# Fitting a minibinder to a prolyl isomerase

How do you grip a surface where aromatic rings, acidic side chains and exposed loop backbone sit side by side? Covering the rings can pay, but every polar group that loses its water needs a new partner. That is the problem posed by our target, a peptidyl-prolyl cis-trans isomerase from unclassified Prolixibacteraceae.

Here is the target sequence, possibly one domain of the protein: MLKSISYTAVLSMLLITSCLTDETDTRTYEQEMIELDVLIQSIIAEGTVVDTTDLGVYYIIEEEGEGDFAQVGDTISIEYAGYLTDGNIFDISSDYYEDGIWEFVYGEQSLITGFDDALSLMRVNREAEFIIPSTLAYGAYGYGSIGSYQTSIFVIKMHDLKPVQDQ

And here is our starting minibinder, 78 residues long: QRPGETDEERARRIVREYERYLGPAARYFWRERGMSPRELAERLERGRERRRREGFTPENPPVRLILERLRRRREARQ

Predicted structure:
């Protein structure tokens, strides 16, 4: 009797509290970190080598490429796609460029921090995947269809690099 | 949909068109979530439609994180 009543009262209080608060977004940074850890450990368990930048971007090299790594000031040509952990592709360079190749001067564009960091690890013919925590991407606010505290995953292929020193 | 193409054939074609953009982490999501080619194709197409509806341009794609957009969103919440 008393246990049933107490359980029902507690459950009702939780439901009422949920109804009285703004339910548009209750996701937290801690939830993202747990999900990210599960993802990374699962990838490692399958035998994939996962490295990390000093800023905390995780990366996986698919094709090593060759030559010098990109430096701020270099003109680079890349192809990219960005997706969330549910498989949703929210950004893709083929939406904007006929061959999917975006050419720009590294350092001249305002990019999400984790993507900018990832570019420093790219060289010609490198293909890599970058798993970027929300603090280095769209943060607590999200952007468009990207919700709060969402890990972003970017696949980047570098096609060309024209060093600033040769210009 | 192409003439004579079944729904499953269409789904597999769509998935193949996107595979060049999916790395090991994305392939893990396919296997871990148990998605059929049809389910994955539907998600990919919903994503494409969402991107079209949001009206992104080369000057303002999500990856070029427009610090001003994030600042405006933060200010609007205050």
């Amino acid at each position: 009797m008393l246990k049933s009543i107490s359980y029902t009262a507690v459950l009702s209080m939780l439901l009422i509290t949920s109804c009285l608060t703004d339910e548009t977004d209750t996701r937290t940074y801690e939830q993202e970190m747990i999900e990210l850890d599960v993802l990374i450990q699962s990838i490692i368990a399958e035998g994939t080598v996962v490295d990390t930048t000093d800023l905390g971007v995780y990366y996986i090299i698919e094709e090593e490429g060759e030559g010098d790594f990109a430096q701020v000031g270099d003109t680079i040509s890349i192809e990219y796609a960005g997706y969330l952990t549910d498989g949703n592709i929210f950004d893709i360079s083929s939406d904007y460029y006929e061959d999917g190749i975006w050419e720009f001067v590294y350092g001249e564009q305002s990019l999400i921090t984790g993507f900018d960091d990832a570019l420093s690890l790219m060289r010609v013919n490198r293909e890599a995947e970058f798993i970027i925590p929300s603090t280095l991407a769209y943060g607590a606010y999200g952007y468009g269809s990207i919700g709060s505290y969402q890990t972003s995953i970017f696949v980047i292929k570098m096609h060309d690099l024209k060093p600033v020193q040769d210009q | 949909q192409r003439p004579g193409e079944t729904d499953e054939e269409r789904a597999r074609r769509i998935v193949r068109e996107y595979e060049r953009y999916l790395g090991p982490a994305a392939r893990y999501f396919w296997r871990e979530r148990g998605m059929s080619p049809r389910e994955l194709a539907e998600r990919l197409e919903r994503g494409r439609e969402r991107r079209r509806r949001e009206g992104f341009t080369p000057e303002n794609p999500p990856v070029r994180l427009i610090l001003e957009r994030l600042r405006r969103r933060r200010e609007a919440r205050q």

Every structure and binding outcome here is predicted, and none is measured. Each trial changes the best design so far and is compared with it, and only improvements are carried forward.

## Trial 1: P62M

Introducing P62M is predicted to lower binding to the target. The binder's P62 sits in a loop, against target F90, D91 and Y143, and its backbone hydrogen-bonds to target Y138. With methionine, the binder cannot be placed with confidence. Proline's ring restricts the backbone, so it may be holding this loop in shape.

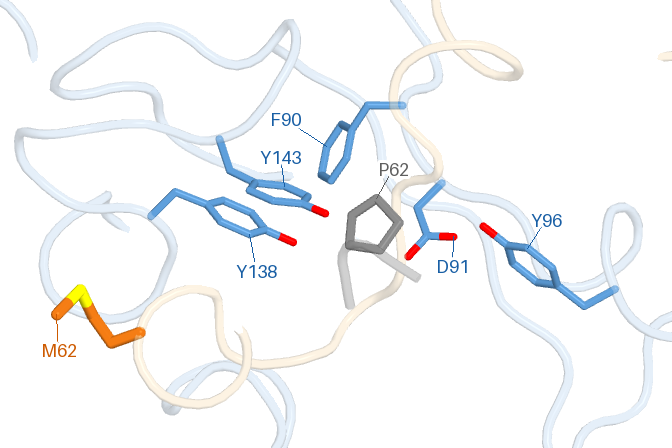
P62M, overlaid on the earlier pose, has the old side chain in gray, the new in orange, and target residues including F90, D91 and Y143 in blue. Here and below, any dashes link polar atoms that lie close in one sampled model; only those that persist from model to model count as bonds in the text.

## Trial 2: Y28P/P62L

Our model suggests that Y28P/P62L hinders recognition of the target. The binder gives up its loop proline along with Y28, which rests on target L39 and S42, and no reliable pose emerges. Proline may disrupt helix 2, leucine may loosen the loop, or both.

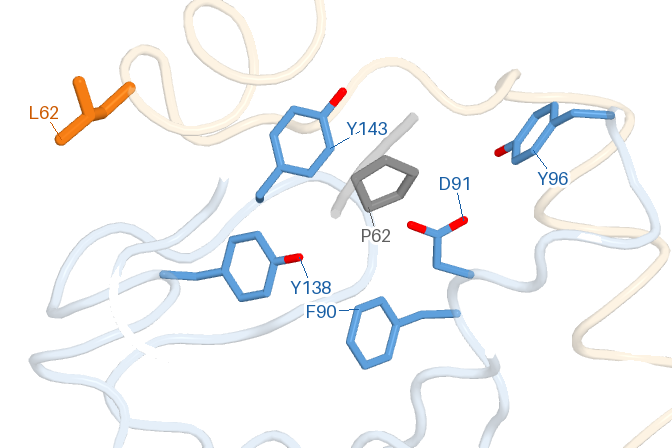
P62L is overlaid on the earlier pose, near target F90, D91 and Y143.

## Trial 3: A26N/R50K

A26N/R50K: no predicted change in binding. In binder helix 2, asparagine touches target Y83 as alanine does, though the backbone hydrogen bond goes. In helix 3, lysine takes over arginine's contact with target S145. The pair seems tolerated, but we leave it behind.

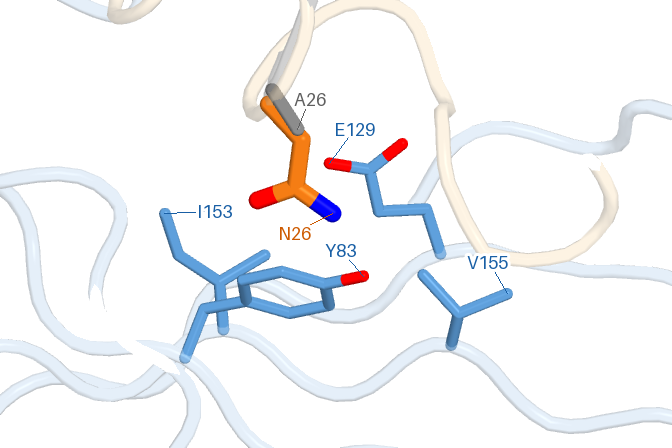
A26N appears with target Y83, E129, I153 and V155.

## Trial 4: A25V/Y28R

Here's what A25V/Y28R does to this binder: it greatly raises predicted affinity. Valine keeps alanine's backbone hydrogen bond to target E129 and adds packing against that residue and target I43. Arginine trades tyrosine's contacts with target L39 and S42 for a salt bridge to target E46.

A fuller nonpolar contact and a complementary charge could both help helix 2, and this trial cannot divide the credit. We keep both.

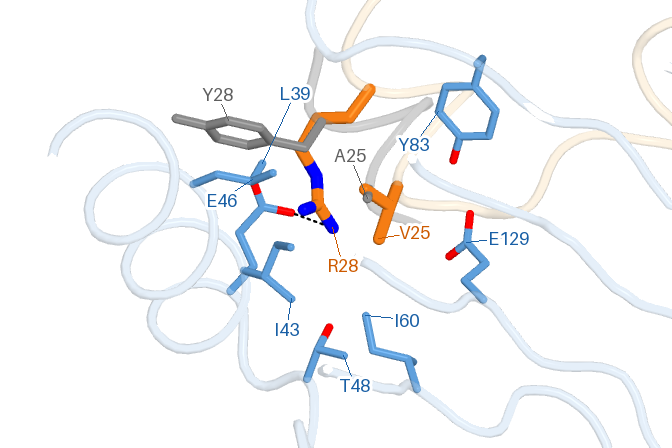
A25V/Y28R is shown with target residues including L39, I43, E46 and E129.

## Trial 5: L44K/R48E

The predicted effect of L44K/R48E on binding, judged against the best design so far, is a large reduction. In binder helix 3, L44 grazes target I89 and R48 grazes target D95. Afterward, lysine only brushes that aspartate, while glutamate brings a negative charge close to it. Repulsion is a plausible cause, though losing the leucine may matter too.

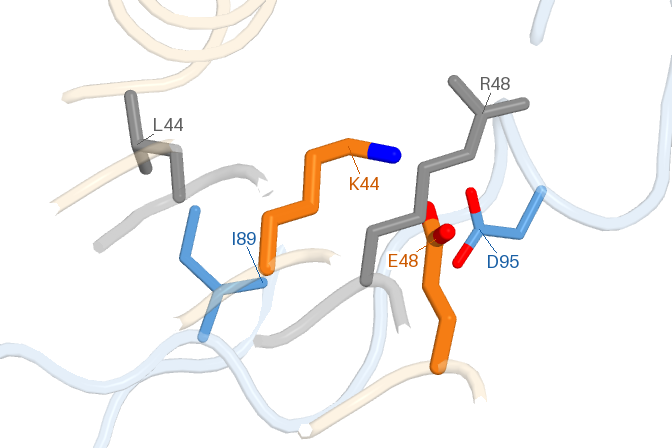
L44K/R48E is shown with target I89 and D95.

## Trial 6: P24G/R51K

Introducing P24G/R51K is expected to lower binding sharply. Binder P24 lies against target E62. Binder R51 hydrogen-bonds to the backbone of target I89, leans on target I89 and F90, and forms a salt bridge with target D95.

The variant has no dependable pose. Lysine keeps the charge but lacks arginine's broad, flat hydrogen-bonding group, and glycine may fray helix 2. Either could be responsible.

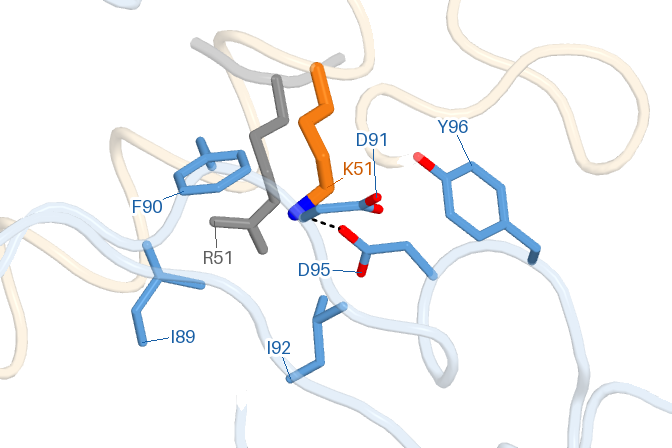
R51K appears among target residues including I89, F90 and D95.

## Trial 7: E54F/P61L

Our model suggests that E54F/P61L severely hinders recognition. Binder E54 touches target G144 and hydrogen-bonds to the backbone of target S145, while binder P61 meets target Y96. The variant's placement is too uncertain to read new contacts. Phenylalanine's side chain cannot make that hydrogen bond, and leucine lacks proline's rigidity, so both are suspects.

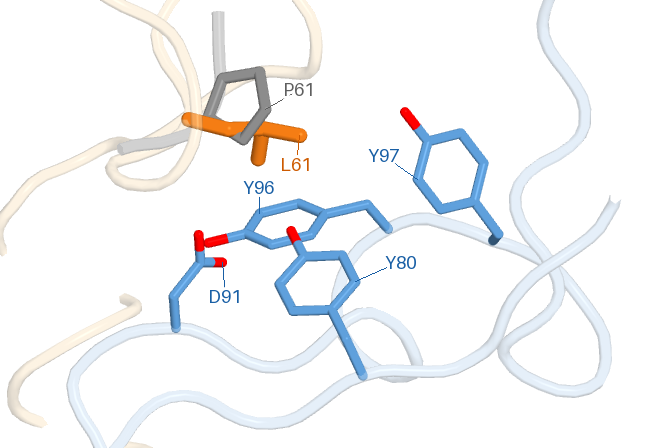
P61L is shown with target Y80, D91, Y96 and Y97.

## Trial 8: R28I

R28I: a worse binder, by prediction. The salt bridge to target E46 disappears, and isoleucine only skims target S42, I43 and E46. Because this substitution comes alone, it supports the idea that arginine's reach and charge are useful here. Arginine stays.

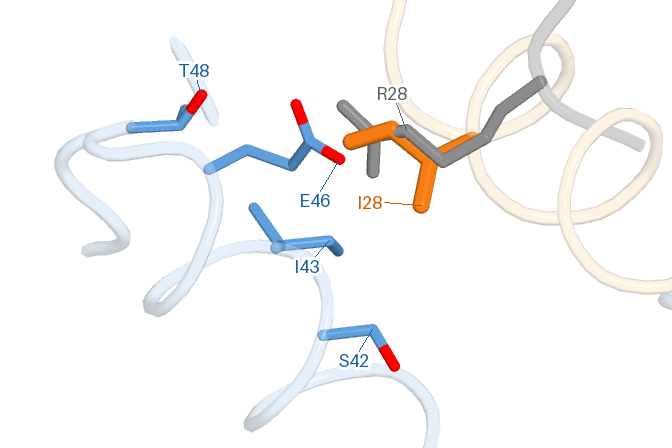
R28I appears beside target S42, I43, E46 and T48.

## Trial 9: A26D

Here's what A26D does: it lowers computed affinity steeply. Alanine touches target Y83, and its backbone hydrogen-bonds to target Y83 and E129. Aspartate keeps the packing but loses those bonds. The similarly sized asparagine is tolerated in trial 3, albeit in an earlier design, so I suspect the negative charge, placed near the target's acidic E129.

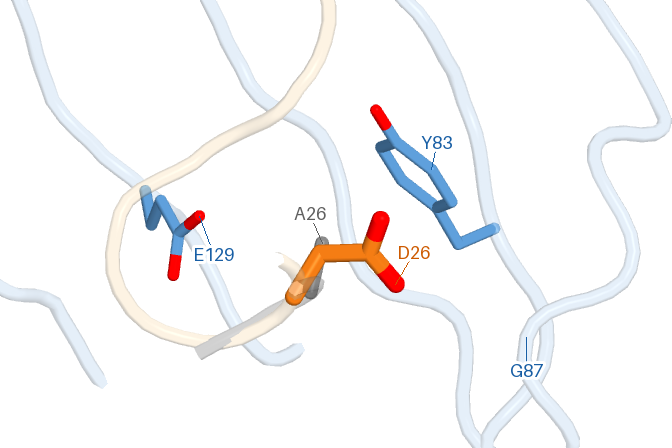
A26D is shown with target Y83, G87 and E129.

## Trial 10: R51P/E54Q

Against the best design so far, the modelled effect of R51P/E54Q is a large reduction in binding. Proline removes the arginine that engages target I89, F90 and D95, and probably distorts helix 3. Glutamine removes the charge beside target G144 and S145. With no trustworthy pose, and the substitutions made together, we cannot separate these effects.

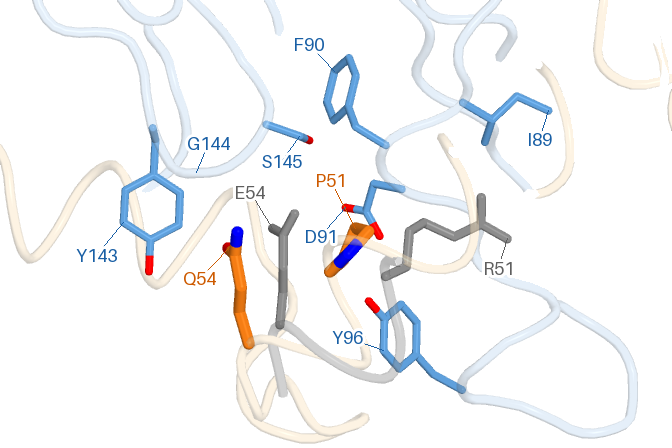
R51P/E54Q appears with target residues including I89, F90, G144 and S145.

## Trial 11: R73Q/R77V

Introducing R73Q/R77V is predicted to leave binding intact. In binder helix 4, position 73 swaps a glancing contact with target Y141 for one with target Y138. Neither residue at binder position 77 engages the target consistently. These arginines seem peripheral, and the best design so far stands.

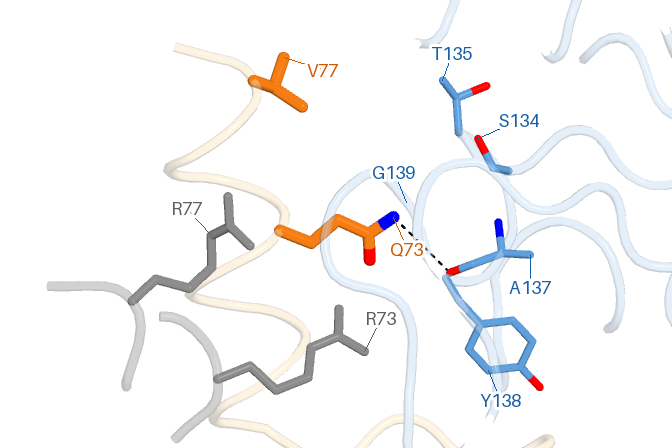
R73Q/R77V is shown near target T135, A137 and Y138, with the old binder overlaid on the new pose.

## Trial 12: P62R

Our model suggests that P62R hinders recognition. Where proline nestles against target F90, D91 and Y143, arginine finds no lasting partner. The pose shifts, and binder F56 leaves target Y96 for target F90 and D91. Methionine, leucine and arginine have now all appeared here in poorer variants, which points to a preference for proline's compact ring.

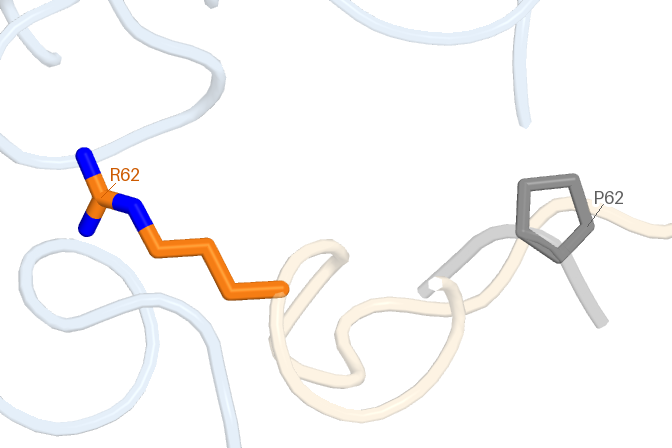
P62R is shown with the old binder overlaid on the new pose and no target residue near enough to draw.

## Trial 13: A26Y/G47S

A26Y/G47S: a better binder in the prediction. Tyrosine keeps alanine's contacts with target Y83, though not the bond to target E129. It also reaches target G87 and I89, hydrogen-bonding to the glycine's backbone. In helix 3, where binder G47 has no regular contact, serine touches target I89 and hydrogen-bonds to its backbone and to target N88.

Both bring a hydroxyl to the same target loop, plausibly satisfying its polar groups while covering it. They go forward together, with the credit undivided.

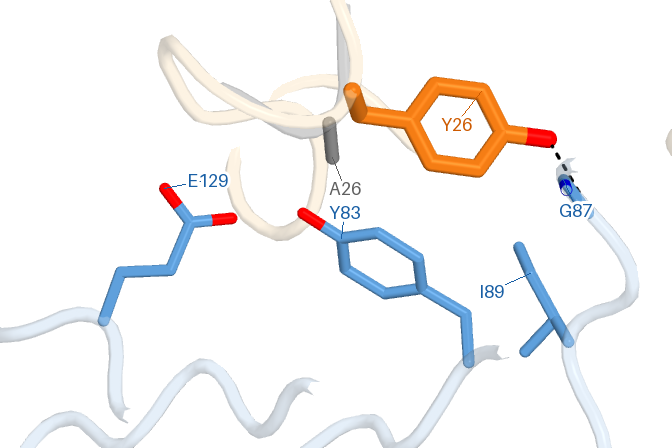
A26Y appears with target Y83, G87, I89 and E129.

## Trial 14: Y26A/P61S

Here's what Y26A/P61S does to this binder: it lowers predicted affinity. Alanine holds on to target Y83 but gives up tyrosine's reach to target G87 and I89. Serine still touches target Y96, as proline does. The lost tyrosine contacts are a tempting explanation, but a more flexible loop could also contribute.

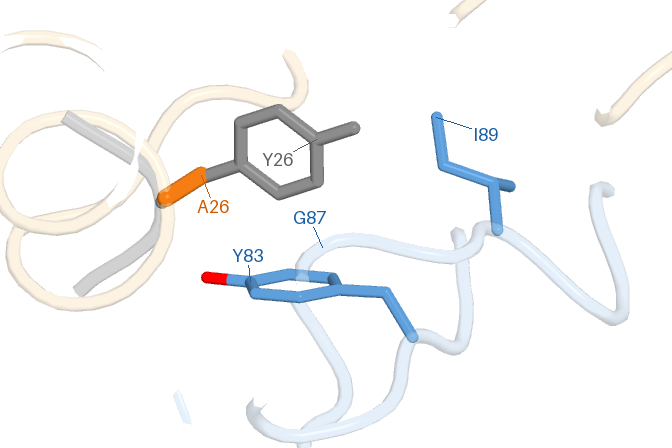
Y26A is shown with target Y83, G87 and I89.

## Trial 15: I66T

The computed effect of I66T on binding, judged against the best design so far, is an improvement. In the binder's loop, isoleucine touches target S110, whereas threonine touches target L111 as well. Nearby, binder R64 gains contact with target Q109, and binder L67 and L70 with target Y138. A smaller, more polar side chain may let this stretch settle closer. We keep it.

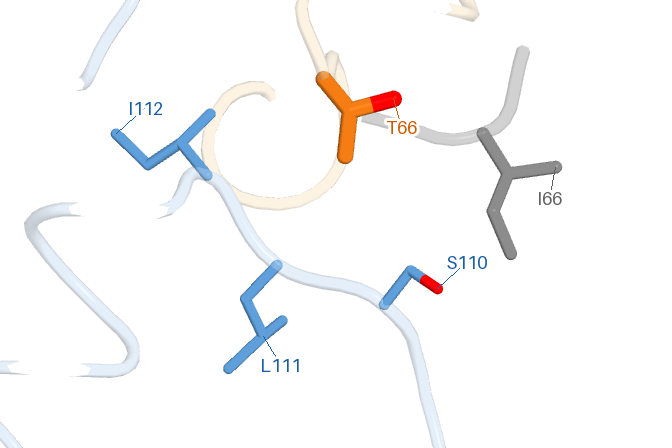
I66T appears beside target S110, L111 and I112, with the old binder overlaid on the new pose.

## Trial 16: L22E/L70Y

Introducing L22E/L70Y is expected to lower binding. In binder helix 4, L70 fits against target Y138 and Y143, but tyrosine makes no sustained contact, perhaps because its ring is too bulky. Binder position 22 has no consistent target partner before or after, although a new charge there could disturb the binder's own fold.

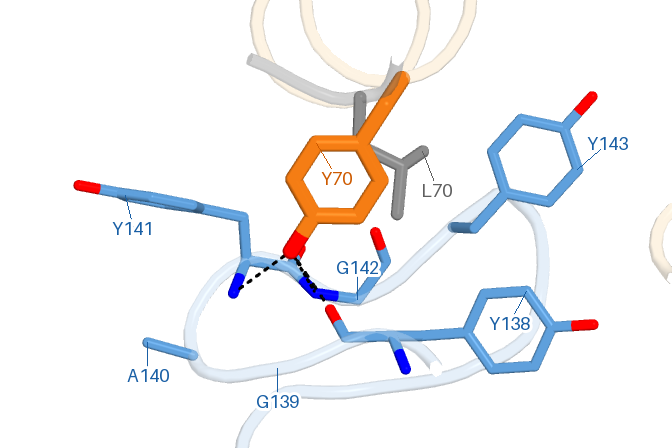
L70Y is shown with the target loop from Y138 to Y143.

## Trial 17: P3E/E54D

Our model suggests that P3E/E54D does not affect recognition. Binder position 3 has no stable target contact either way. At binder position 54, aspartate preserves the hydrogen bond to the backbone of target S145, bonds to its side chain too, and touches target G144. The shorter acid seems adequate, but the added contacts bring no clear gain, and neither substitution is kept.

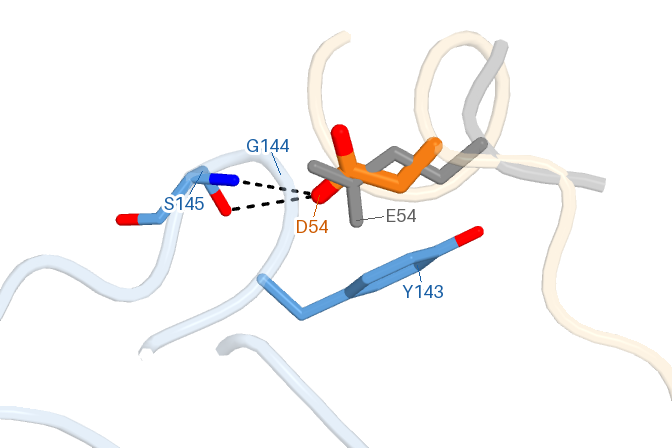
E54D appears with target Y143, G144 and S145.

## Trial 18: V63P

V63P: a far worse binder, as modelled. This loop valine sits among target Y80, W102, F115 and F154, while its backbone hydrogen-bonds to target D91 and to the backbone of target I112. With proline, the pose shifts and the residue lies against target Y96 instead. Proline has no amide hydrogen to donate and constrains the chain, so it probably spoils both the backbone pairing and the fit in this aromatic pocket.

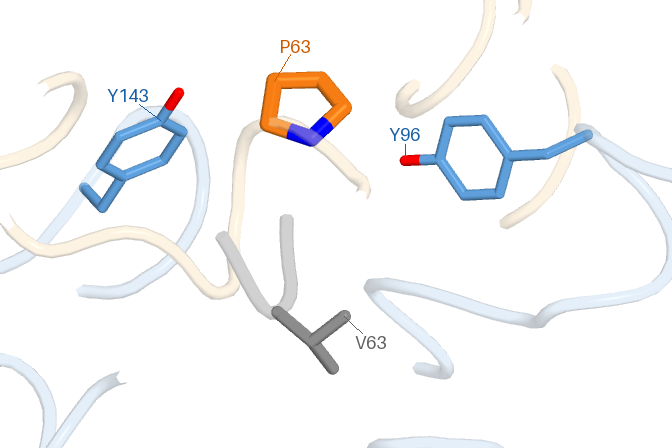
V63P is shown near target Y96 and Y143, with the old binder overlaid on the new pose.

## The resulting design: A25V/A26Y/Y28R/G47S/I66T

The best design overall comes from trial 15 and includes the substitutions from trials 4 and 13. It is predicted to bind far better than the start, with a confidently modelled interface.

Here is its sequence: QRPGETDEERARRIVREYERYLGPVYRRFWRERGMSPRELAERLERSRERRRREGFTPENPPVRLTLERLRRRREARQ

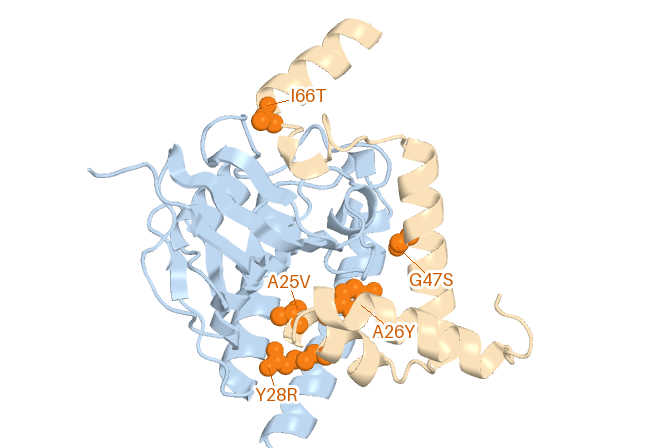
The whole final complex has the target in pale blue, the binder in pale orange, and side chains that differ from the start as orange spheres.

So what does this target want? In the binder's loop, the predictions favor proline at 62, followed by a valine at 63 that enters the aromatic pocket with its backbone free to hydrogen-bond. At 66, they prefer small, polar threonine to isoleucine.

Along the helices, they favor arginine at binder position 28, opposite target E46. From paired substitutions, and so less certainly, they favor valine at binder position 25, and tyrosine at 26 with serine at 47 against the target's G87 to I89 loop. Similar evidence supports keeping the binder's arginine at 51, an acid at 54, proline at 61 and leucine at 70.

The predictions argue against negative charge at binder position 26, and probably at 48, both near target acids. They also discourage replacing the binder's P62, or adding proline where a helix or the pocket-bound backbone is likely to need its amide hydrogen.